# A nanobody against a DUF1330 protein

A lone arginine supplies the only positive side chain in this site, where helices and strands present aromatic, aliphatic and polar residues. The target is a DUF1330 domain-containing protein from Phenylobacterium sp., and the binder is a nanobody, numbered sequentially rather than by an antibody scheme. Every structure and outcome here is computed, and none has been tested experimentally.

Target sequence: MMKSFVIALGAMLLTAASAMAQPAPRNYDKESVTLVQEFQIAPGKFNTFMQDYATNQRASFEIGKKVGGILGYGVSQPITRRPGEPNLYLIITFKDLASYDRSFERADQTAIAVYGSLEKAAAAGAKRSEYATLISSRLLQNLKIVN

Starting binder: EVQLVESGGGLVQPGGSLRLSCAASGRTFSRYAMAWFRQAPGQEREFVAGISSSGGSTLYADSVRGRFTNSRDNSKNTLYLQMNSLRAEDTAVYYCAAQEIWFFFFGFNEKNMRYWGQGTLVTVSS

Folding the sequences together gives this model.
């Protein structure tokens, strides 16, 4: 918002050039935070990954929705890609950055709830790594236009 | 991102012990699952030991199980590897590595480790 003076009033606001040049209030606010993870799933293992996702990963995210500030989640295949590029995208949106940070405090509890024990969670993860490779992990601050 | 620096390597005789440390800086250490890998000259890098972000779960390569203990102190941002009953075949450069792991516990595959230290040399010889 540009501040305007009535100069006829005189005096007190002699920084008129800088005040007249005041930038507009910013037109966006921070809102949710989105984690995007890109994977390469080995040939012939897509159904294996999807079964594990449907059973274990989704259960983890549903816990996060109830108590961890997850607003939503999804898994997508790229329709357009070049050979060698990631073939699966996992997208998780958190209420805010603080919710994302606090999710690590619940990681062990979530793993125990889903797998039965931390040892079983570690074993499931080791098996998963035989066919799934994390290529990229990005945390994005979503911006909402205001006005 | 996290920066990792290993220390504690050196020369030791067979049957001896060493303790490696990995100091982490940057983002909160407790958000990462951590692992030790090693690489002998002319060999591929191999998994040695892994530990969950809380320290509640540990995994070991069969070749080190019962001799090595992986642990962490999240208040000091430090990962440890206690190596006992060392053998000549344990000679390698040891690396600590970190992966971001919350709901996607992928195990300790080299390709899934995001951050790596520079390594510390352990030599086991008479």
């Amino acid at each position: 918002m540009m501040k305007s003076f009535v100069i006829a009033l005189g005096a007190m606001l002699l920084t008129a050039a800088s005040a007249m040049a005041q930038p507009a209030p910013r037109n966006y606010d921070k809102e949710s935070v989105t984690l995007v993870q890109e994977f390469q799933i080995a040939p012939g293992k897509f159904n294996t990954f999807m079964q594990d996702y449907a059973t274990n990963q989704r259960a983890s995210f549903e816990i996060g929705k109830k108590v961890g500030g997850i607003l939503g989640y999804g898994v997508s295949q790229p329709i357009t890609r070049r050979p060698g590029e990631p073939n699966l995208y996992l997208i998780i949106t958190f209420k805010d950055l603080a919710s994302y940070d606090r999710s690590f405090e619940r990681a062990d509890q979530t793993a125990i709830a889903v797998y039965g024990s931390l040892e079983k969670a570690a074993a499931a993860g080791a098996k998963r790594s035989e066919y799934a490779t994390l290529i990229s992990s990005r945390l994005l601050q979503n911006l909402k236009i205001v006005n | 991102e996290v920066q990792l620096v290993e220390s504690g390597g050196g020369l030791v005789q067979p049957g001896g012990s060493l303790r490696l440390s990995c100091a982490a800086s940057g983002r909160t250490f407790s958000r990462y699952a951590m692992a030790w890998f090693r690489q002998a000259p002319g060999q591929e890098r191999e998994f040695v030991a892994g530990i969950s972000s809380s320290g509640g779960s540990t995994l070991y390569a069969d070749s080190v199980r019962g001799r090595f203990t992986n642990s962490r102190d999240n208040s000091k941002n430090t990962l440890y590897l206690q190596m006992n009953s060392l053998r000549a075949e344990d000679t390698a450069v040891y690396y600590c590595a970190a992966q971001e792991i919350w709901f996607f516990f992928f195990g300790f595959n080299e390709k899934n480790m995001r951050y790596w230290g520079q390594g510390t040399l352990v030599t086991v010889s008479s």

Initially, the binder's CDR3 loop lays aromatic residues, Trp102 through Phe106, against the target, and its Phe105 backbone hydrogen-bonds to that arginine, Arg128. In CDR1, Arg31 forms a salt bridge with target Asp101, while CDR2 serines meet target Asp108 and Leu118.

Substitutions are always in the binder. Each mutant is built from and compared with the incumbent, the best design so far.

## CDR3 and neighbouring CDR2

Q: Does F106Q+G107H+K111F undermine what the starting binder already does well?

A: Yes, predicted binding weakens, and the incumbent stays. In CDR3, Phe106 had packed against target Phe39 and Arg128, Gly107 had made a backbone hydrogen bond with target Gly125, and Lys111 had touched target Thr133. The mutant has no reliable pose. Lost aromatic packing or crowding at the glycine could contribute.

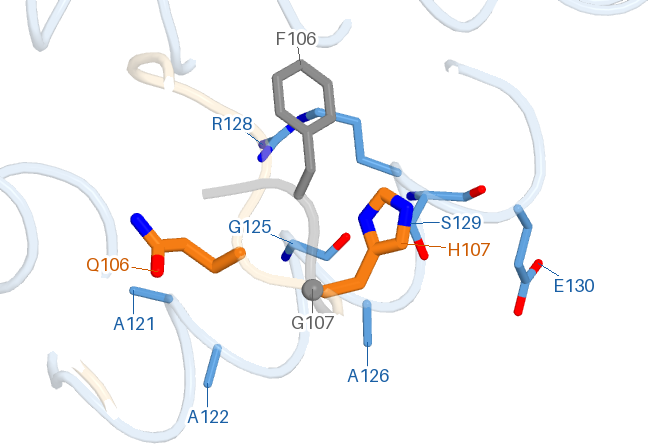
F106Q and G107H overlaid on the earlier pose near target Gly125 and Arg128, with old side chains gray, new ones orange and target residues blue. These views use one predicted model apiece and draw its polar contacts as dashes; some don't hold up in repeat predictions, and the text doesn't count them.

Q: If the I101F+F106I mutant were made, would it lose grip on the target?

A: No, its grip is predicted to tighten, and it becomes the incumbent. Ile101 in CDR3 had no steady contact, whereas the larger Phe101 reaches target Leu134 and Ser137. Ile106 keeps target Phe39 but gives up Arg128, and binder Trp102 loses target Ile70. The added ring may outweigh these losses, though neither substitution is tested alone.

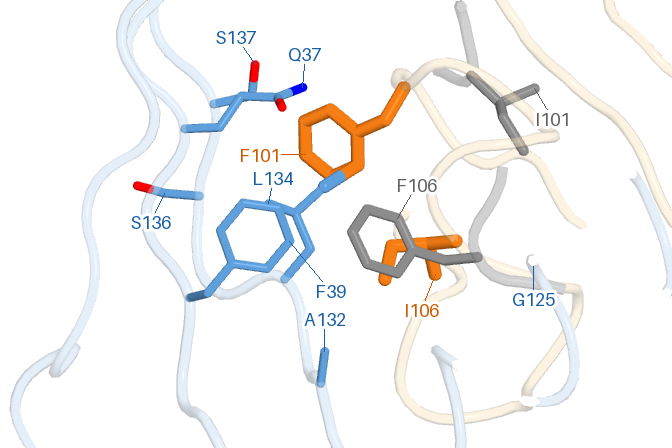
I101F and F106I with target Phe39, Leu134 and Ser137.

Q: Weaker or stronger: the binder with S52D?

A: Weaker, by prediction, so it is dropped. Ser52 in CDR2 grazed target Asp108, while Asp52 only brushes target Leu118. The pose shifts, and binder Gly107 loses its hydrogen bond with target Gly125. Repulsion between the two aspartates is a plausible cause.

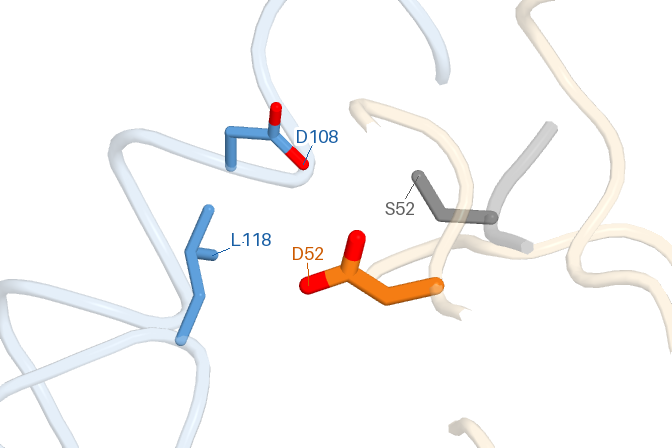
S52D with target Asp108 and Leu118.

Q: Is G56F+F101V+F104I a good idea or a bad idea for binding?

A: A bad idea; predicted binding drops sharply, and the incumbent stands. Gly56 in CDR2 lay just within reach of target Asp108 and Leu118, Phe101 rested on target Leu134 and Ser137, and binder Phe104 on target Ala111. No dependable pose emerges, so the loss cannot be assigned to any one substitution.

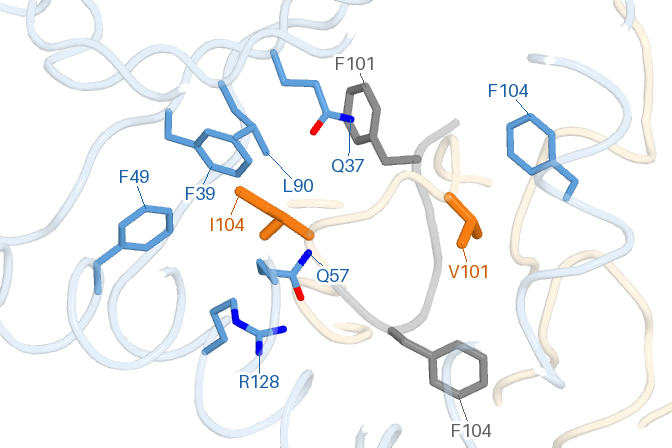
F101V and F104I overlaid on the earlier pose, with target Phe39, Gln57 and Arg128.

## The middle of CDR3

Q: Does F29S+F103P+I106F undermine the incumbent's hold?

A: No, it builds on it, with a large predicted gain, and takes over. Phe103 had lain on target Ala122. In a shifted pose, Pro103 nestles against target Leu35, Gln37, Phe61 and Ile92, and its backbone hydrogen-bonds to Gln57. The restored Phe106 extends from target Phe39 to Arg128, Ser129 and Ala132. Position 29 in CDR1 makes no steady contact either way. Proline may stiffen the loop into a better-fitting shape, but the substitutions share the credit.

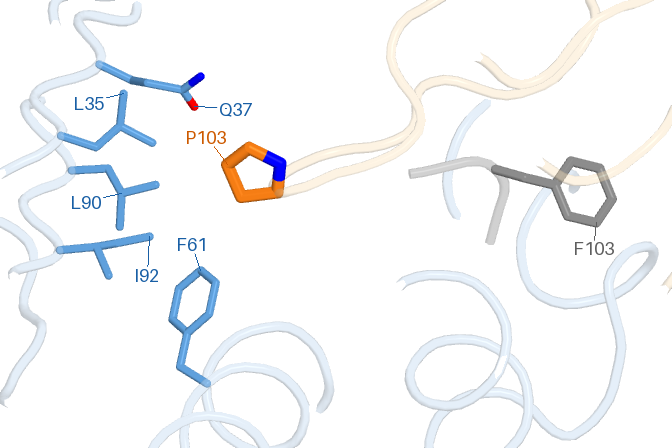
F103P with target Leu35, Gln37, Phe61 and Ile92, the old binder laid onto the new pose.

Q: Would an F104G mutant lose grip?

A: Yes, its predicted grip loosens greatly, and it is discarded. Binder Phe104 now sits among target Phe39, Phe49, Gln57, Leu90 and Arg128. Glycine offers only a backbone hydrogen bond to Arg128, and the pose moves. This largely hydrophobic pocket apparently needs a side chain to fill it.

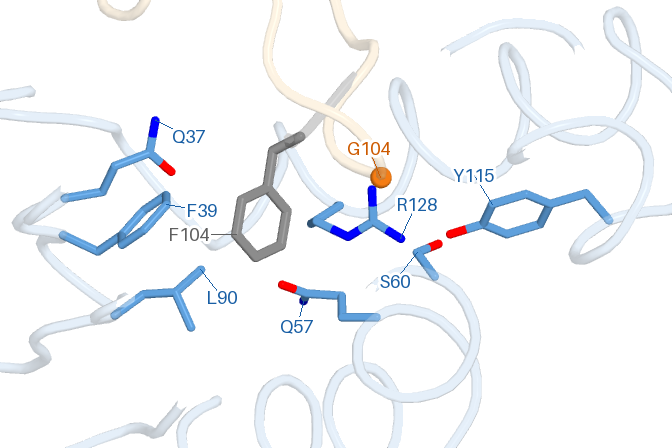
F104G with target Phe39, Gln57, Leu90 and Arg128.

Q: Weaker or stronger: the binder with P103Y?

A: Much weaker in the prediction, so proline stays. Tyr103 finds no steady contact, surrendering proline's packing around target Leu35, Phe61 and Ile92. As the pose shifts, binder Ser52 also leaves target Leu118. The recess probably suits a compact ring better than a long aromatic one.

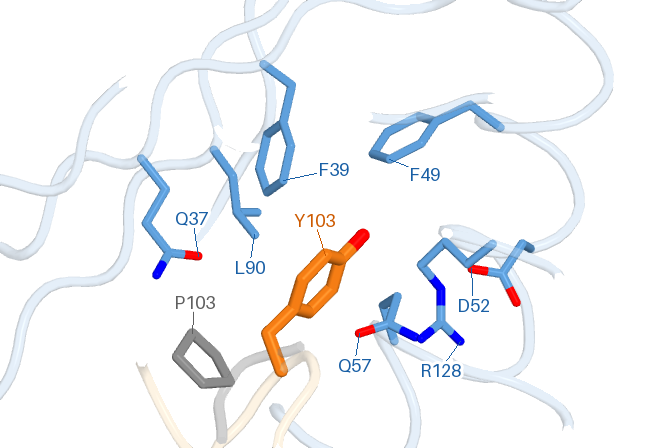
P103Y with target Gln37, Phe39 and Gln57.

Q: For binding, is F105L a good idea or a bad one?

A: A bad one; computed affinity falls steeply, and Phe105 is kept. Leucine preserves the backbone hydrogen bond to target Arg128 but trades Ala121 and Ala122 for Tyr115. A flat ring likely covers those small helical side chains better than a branched chain does.

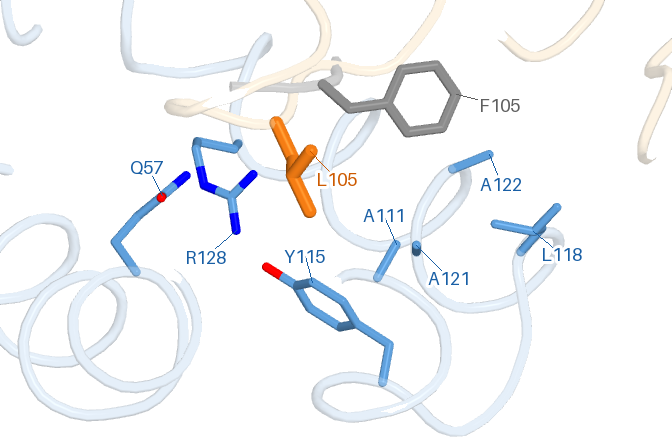
F105L with target Tyr115, Ala121, Ala122 and Arg128.

Q: Does F106K undermine what the incumbent does well?

A: Yes, severely, according to the prediction, and it is set aside. Phe106 lay against target Phe39, Arg128, Ser129 and Ala132, but with lysine no pose can be trusted. Replacing a hydrophobic ring with a positive charge beside that arginine probably costs packing and adds repulsion.

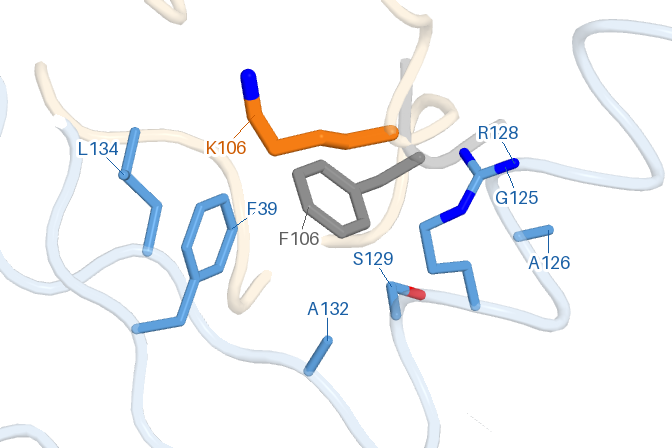
F106K with target Phe39, Arg128, Ser129 and Ala132.

## The tryptophan pocket and the CDR2 flank

Q: If I51V+S57F+W102Y were made, would it lose grip?

A: Yes, its modelled grip is far looser, and the incumbent remains. In CDR2, Val51 loses isoleucine's faint touch on target Leu118, while Phe57 adds target Glu119 and Ala122 to serine's Leu118 contact. Tyr102 retains target Phe94, Ser103 and Phe104 but misses Phe61, Ile70 and Ala107, which tryptophan reached. The smaller ring is a suspect, though it does not change alone.

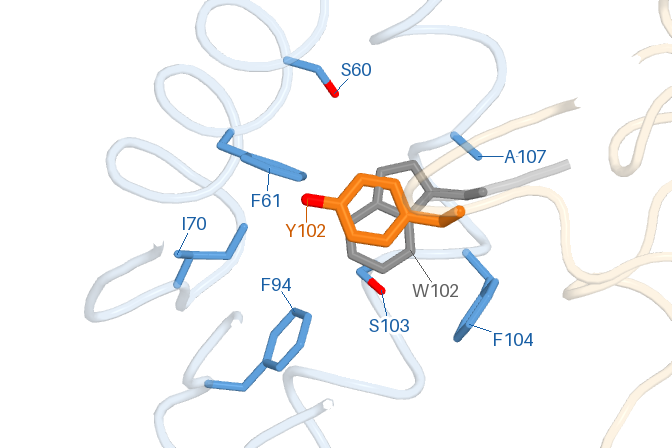
W102Y with target Phe61, Ile70, Phe94 and Phe104.

Q: Weaker or stronger: the binder with W102F?

A: Far weaker, as computed, so tryptophan stays. Phe102 holds only target Phe104 and Ala107, losing Phe61, Ile70, Phe94 and Ser103. The pose shifts, and binder Ser52 and Ser53 lose hydrogen bonds to target Asp108. This isolated substitution suggests that the pocket needs tryptophan's broad double ring.

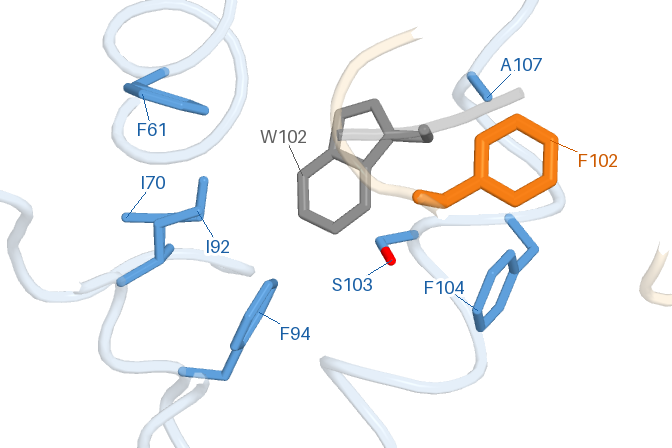
W102F with target Phe61, Ile70, Phe94, Phe104 and Ala107.

Q: S57P+L59P+F104M: good idea or bad idea for binding?

A: Bad idea; expected affinity plunges, and nothing is carried forward. Position 57 moves from target Leu118 to Glu119, and Pro59 loses leucine's contact with Glu119. Met104 keeps most of phenylalanine's partners except target Leu90. Binder Ser52 and Ser53 again release target Asp108, so the prolines may distort CDR2, but methionine's share is unknown.

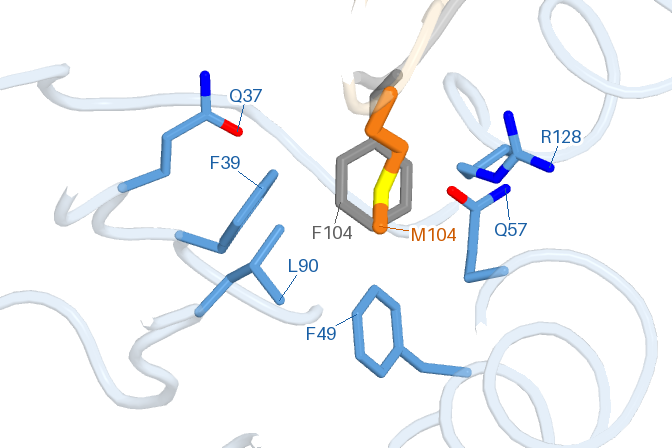
F104M with target Phe39, Phe49, Leu90 and Arg128.

## Along the CDR3 loop

Q: Does F105Y+N112Q undermine the incumbent's fit?

A: Yes, predicted binding is much poorer, and the incumbent holds. Tyr105 hydrogen-bonds to target Asp108 and Gly125 and packs on Ala111 and Ala121, but loses Ala122 and the backbone bond to Arg128. Gln112 exchanges asparagine's hydrogen bond to target Ser129 for one to the Ala132 backbone. The new bonds seemingly fail to compensate for a displaced pose.

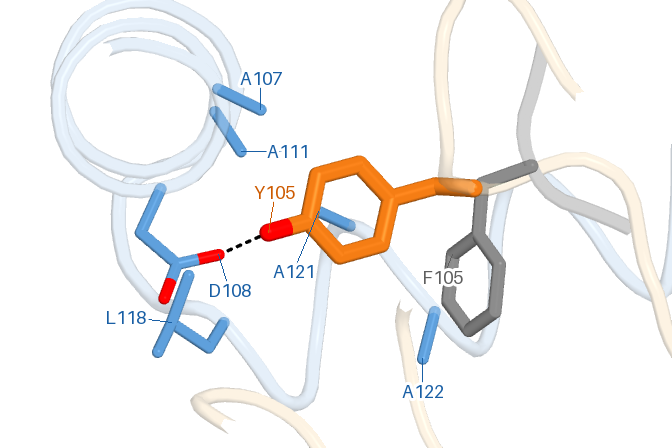
F105Y with target Asp108, Ala111, Ala121 and Ala122.

Q: Would a G50Y+P103R+F105L mutant lose grip?

A: Yes, a great deal by prediction, and it is abandoned without a credible pose. Gly50 in CDR2 only skimmed target Leu118. Arginine replaces the proline beside target Leu35, Phe61 and Ile92, plausibly a poor place for a charge. Leucine removes the ring from target Ala121 and Ala122, a substitution already costly alone.

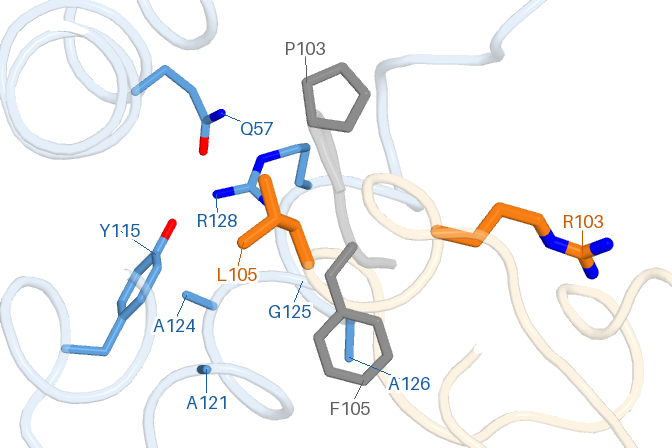
P103R and F105L overlaid on the earlier pose, with target Gln57, Ala121 and Arg128.

Q: Weaker or stronger: the binder with F104I?

A: Stronger, in the prediction, and it becomes the incumbent. Isoleucine keeps target Phe39, Gln57, Leu90 and Arg128, losing Phe49. Binder Trp102 gains a hydrogen bond to target Ser103 but leaves Phe94, and Pro103 loses its bond to target Gln57. These exchanges do not clearly explain the gain, but the pocket evidently accepts aliphatic bulk. The same substitution fared differently earlier, with other companions and before the pose shifted.

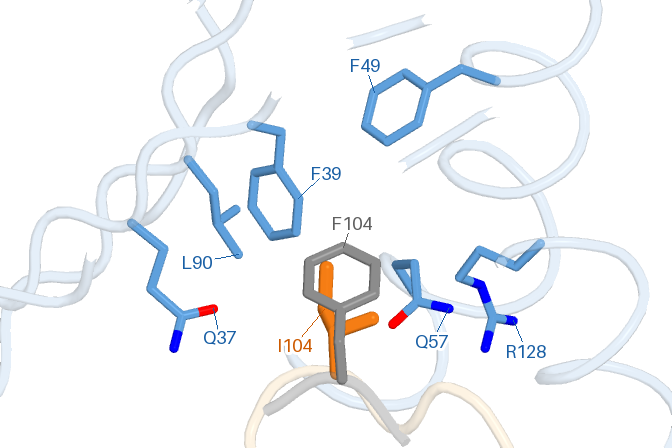
F104I with target Phe39, Phe49, Gln57 and Leu90.

Q: Is Q99I a good idea or a bad idea for binding?

A: A good idea; predicted affinity rises, and the substitution is kept. Neither residue at this CDR3 base position steadily touches the target, although binder Asn112 gains a hydrogen bond to target Ser129. Isoleucine may support the loop from within, but direct contacts offer no explanation.

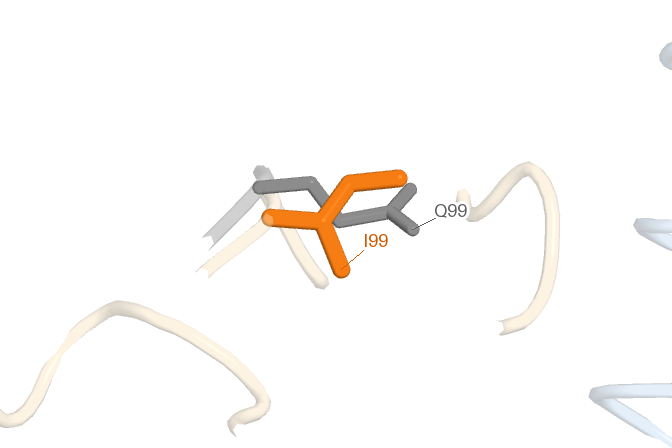
Q99I, with no target residue close enough to draw.

## What the target wants

The best design carries F29S+Q99I+I101F+F103P+F104I. It has a confidently modelled interface and is predicted to bind far better than the start.

Final binder: EVQLVESGGGLVQPGGSLRLSCAASGRTSSRYAMAWFRQAPGQEREFVAGISSSGGSTLYADSVRGRFTNSRDNSKNTLYLQMNSLRAEDTAVYYCAAIEFWPIFFGFNEKNMRYWGQGTLVTVSS

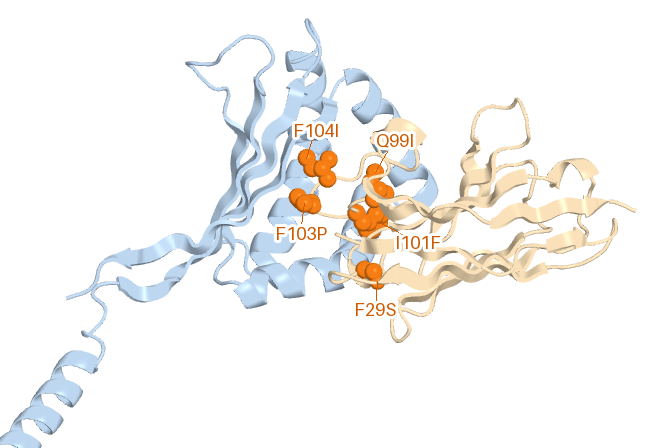
The whole final complex, target pale blue and binder pale orange, with side chains that differ from the start as orange spheres.

The predictions favor a hydrophobic CDR3 with closely matched shapes. Binder position 102 needs tryptophan against target Phe61, Ile70 and Phe104. Position 103 suits compact proline beside target Leu35 and Ile92, and 104 suits isoleucine between target Phe39 and Leu90. Phenylalanine is favored at 105, over target Ala121 and Ala122, and at 106, against target Phe39 and Arg128. Binder Phe101 ends up on target Ala107, Ala111 and Leu118, with Ile99 helping indirectly.

Around this core, the favored design keeps binder Arg31 paired with target Asp101, and small, neutral serines at 52 through 54 hydrogen-bonded to target Asp108.

The predictions argue against negative charge at binder position 52, positive charge at 106, a smaller ring at 102, tyrosine at 103, glycine at 104 and leucine at 105.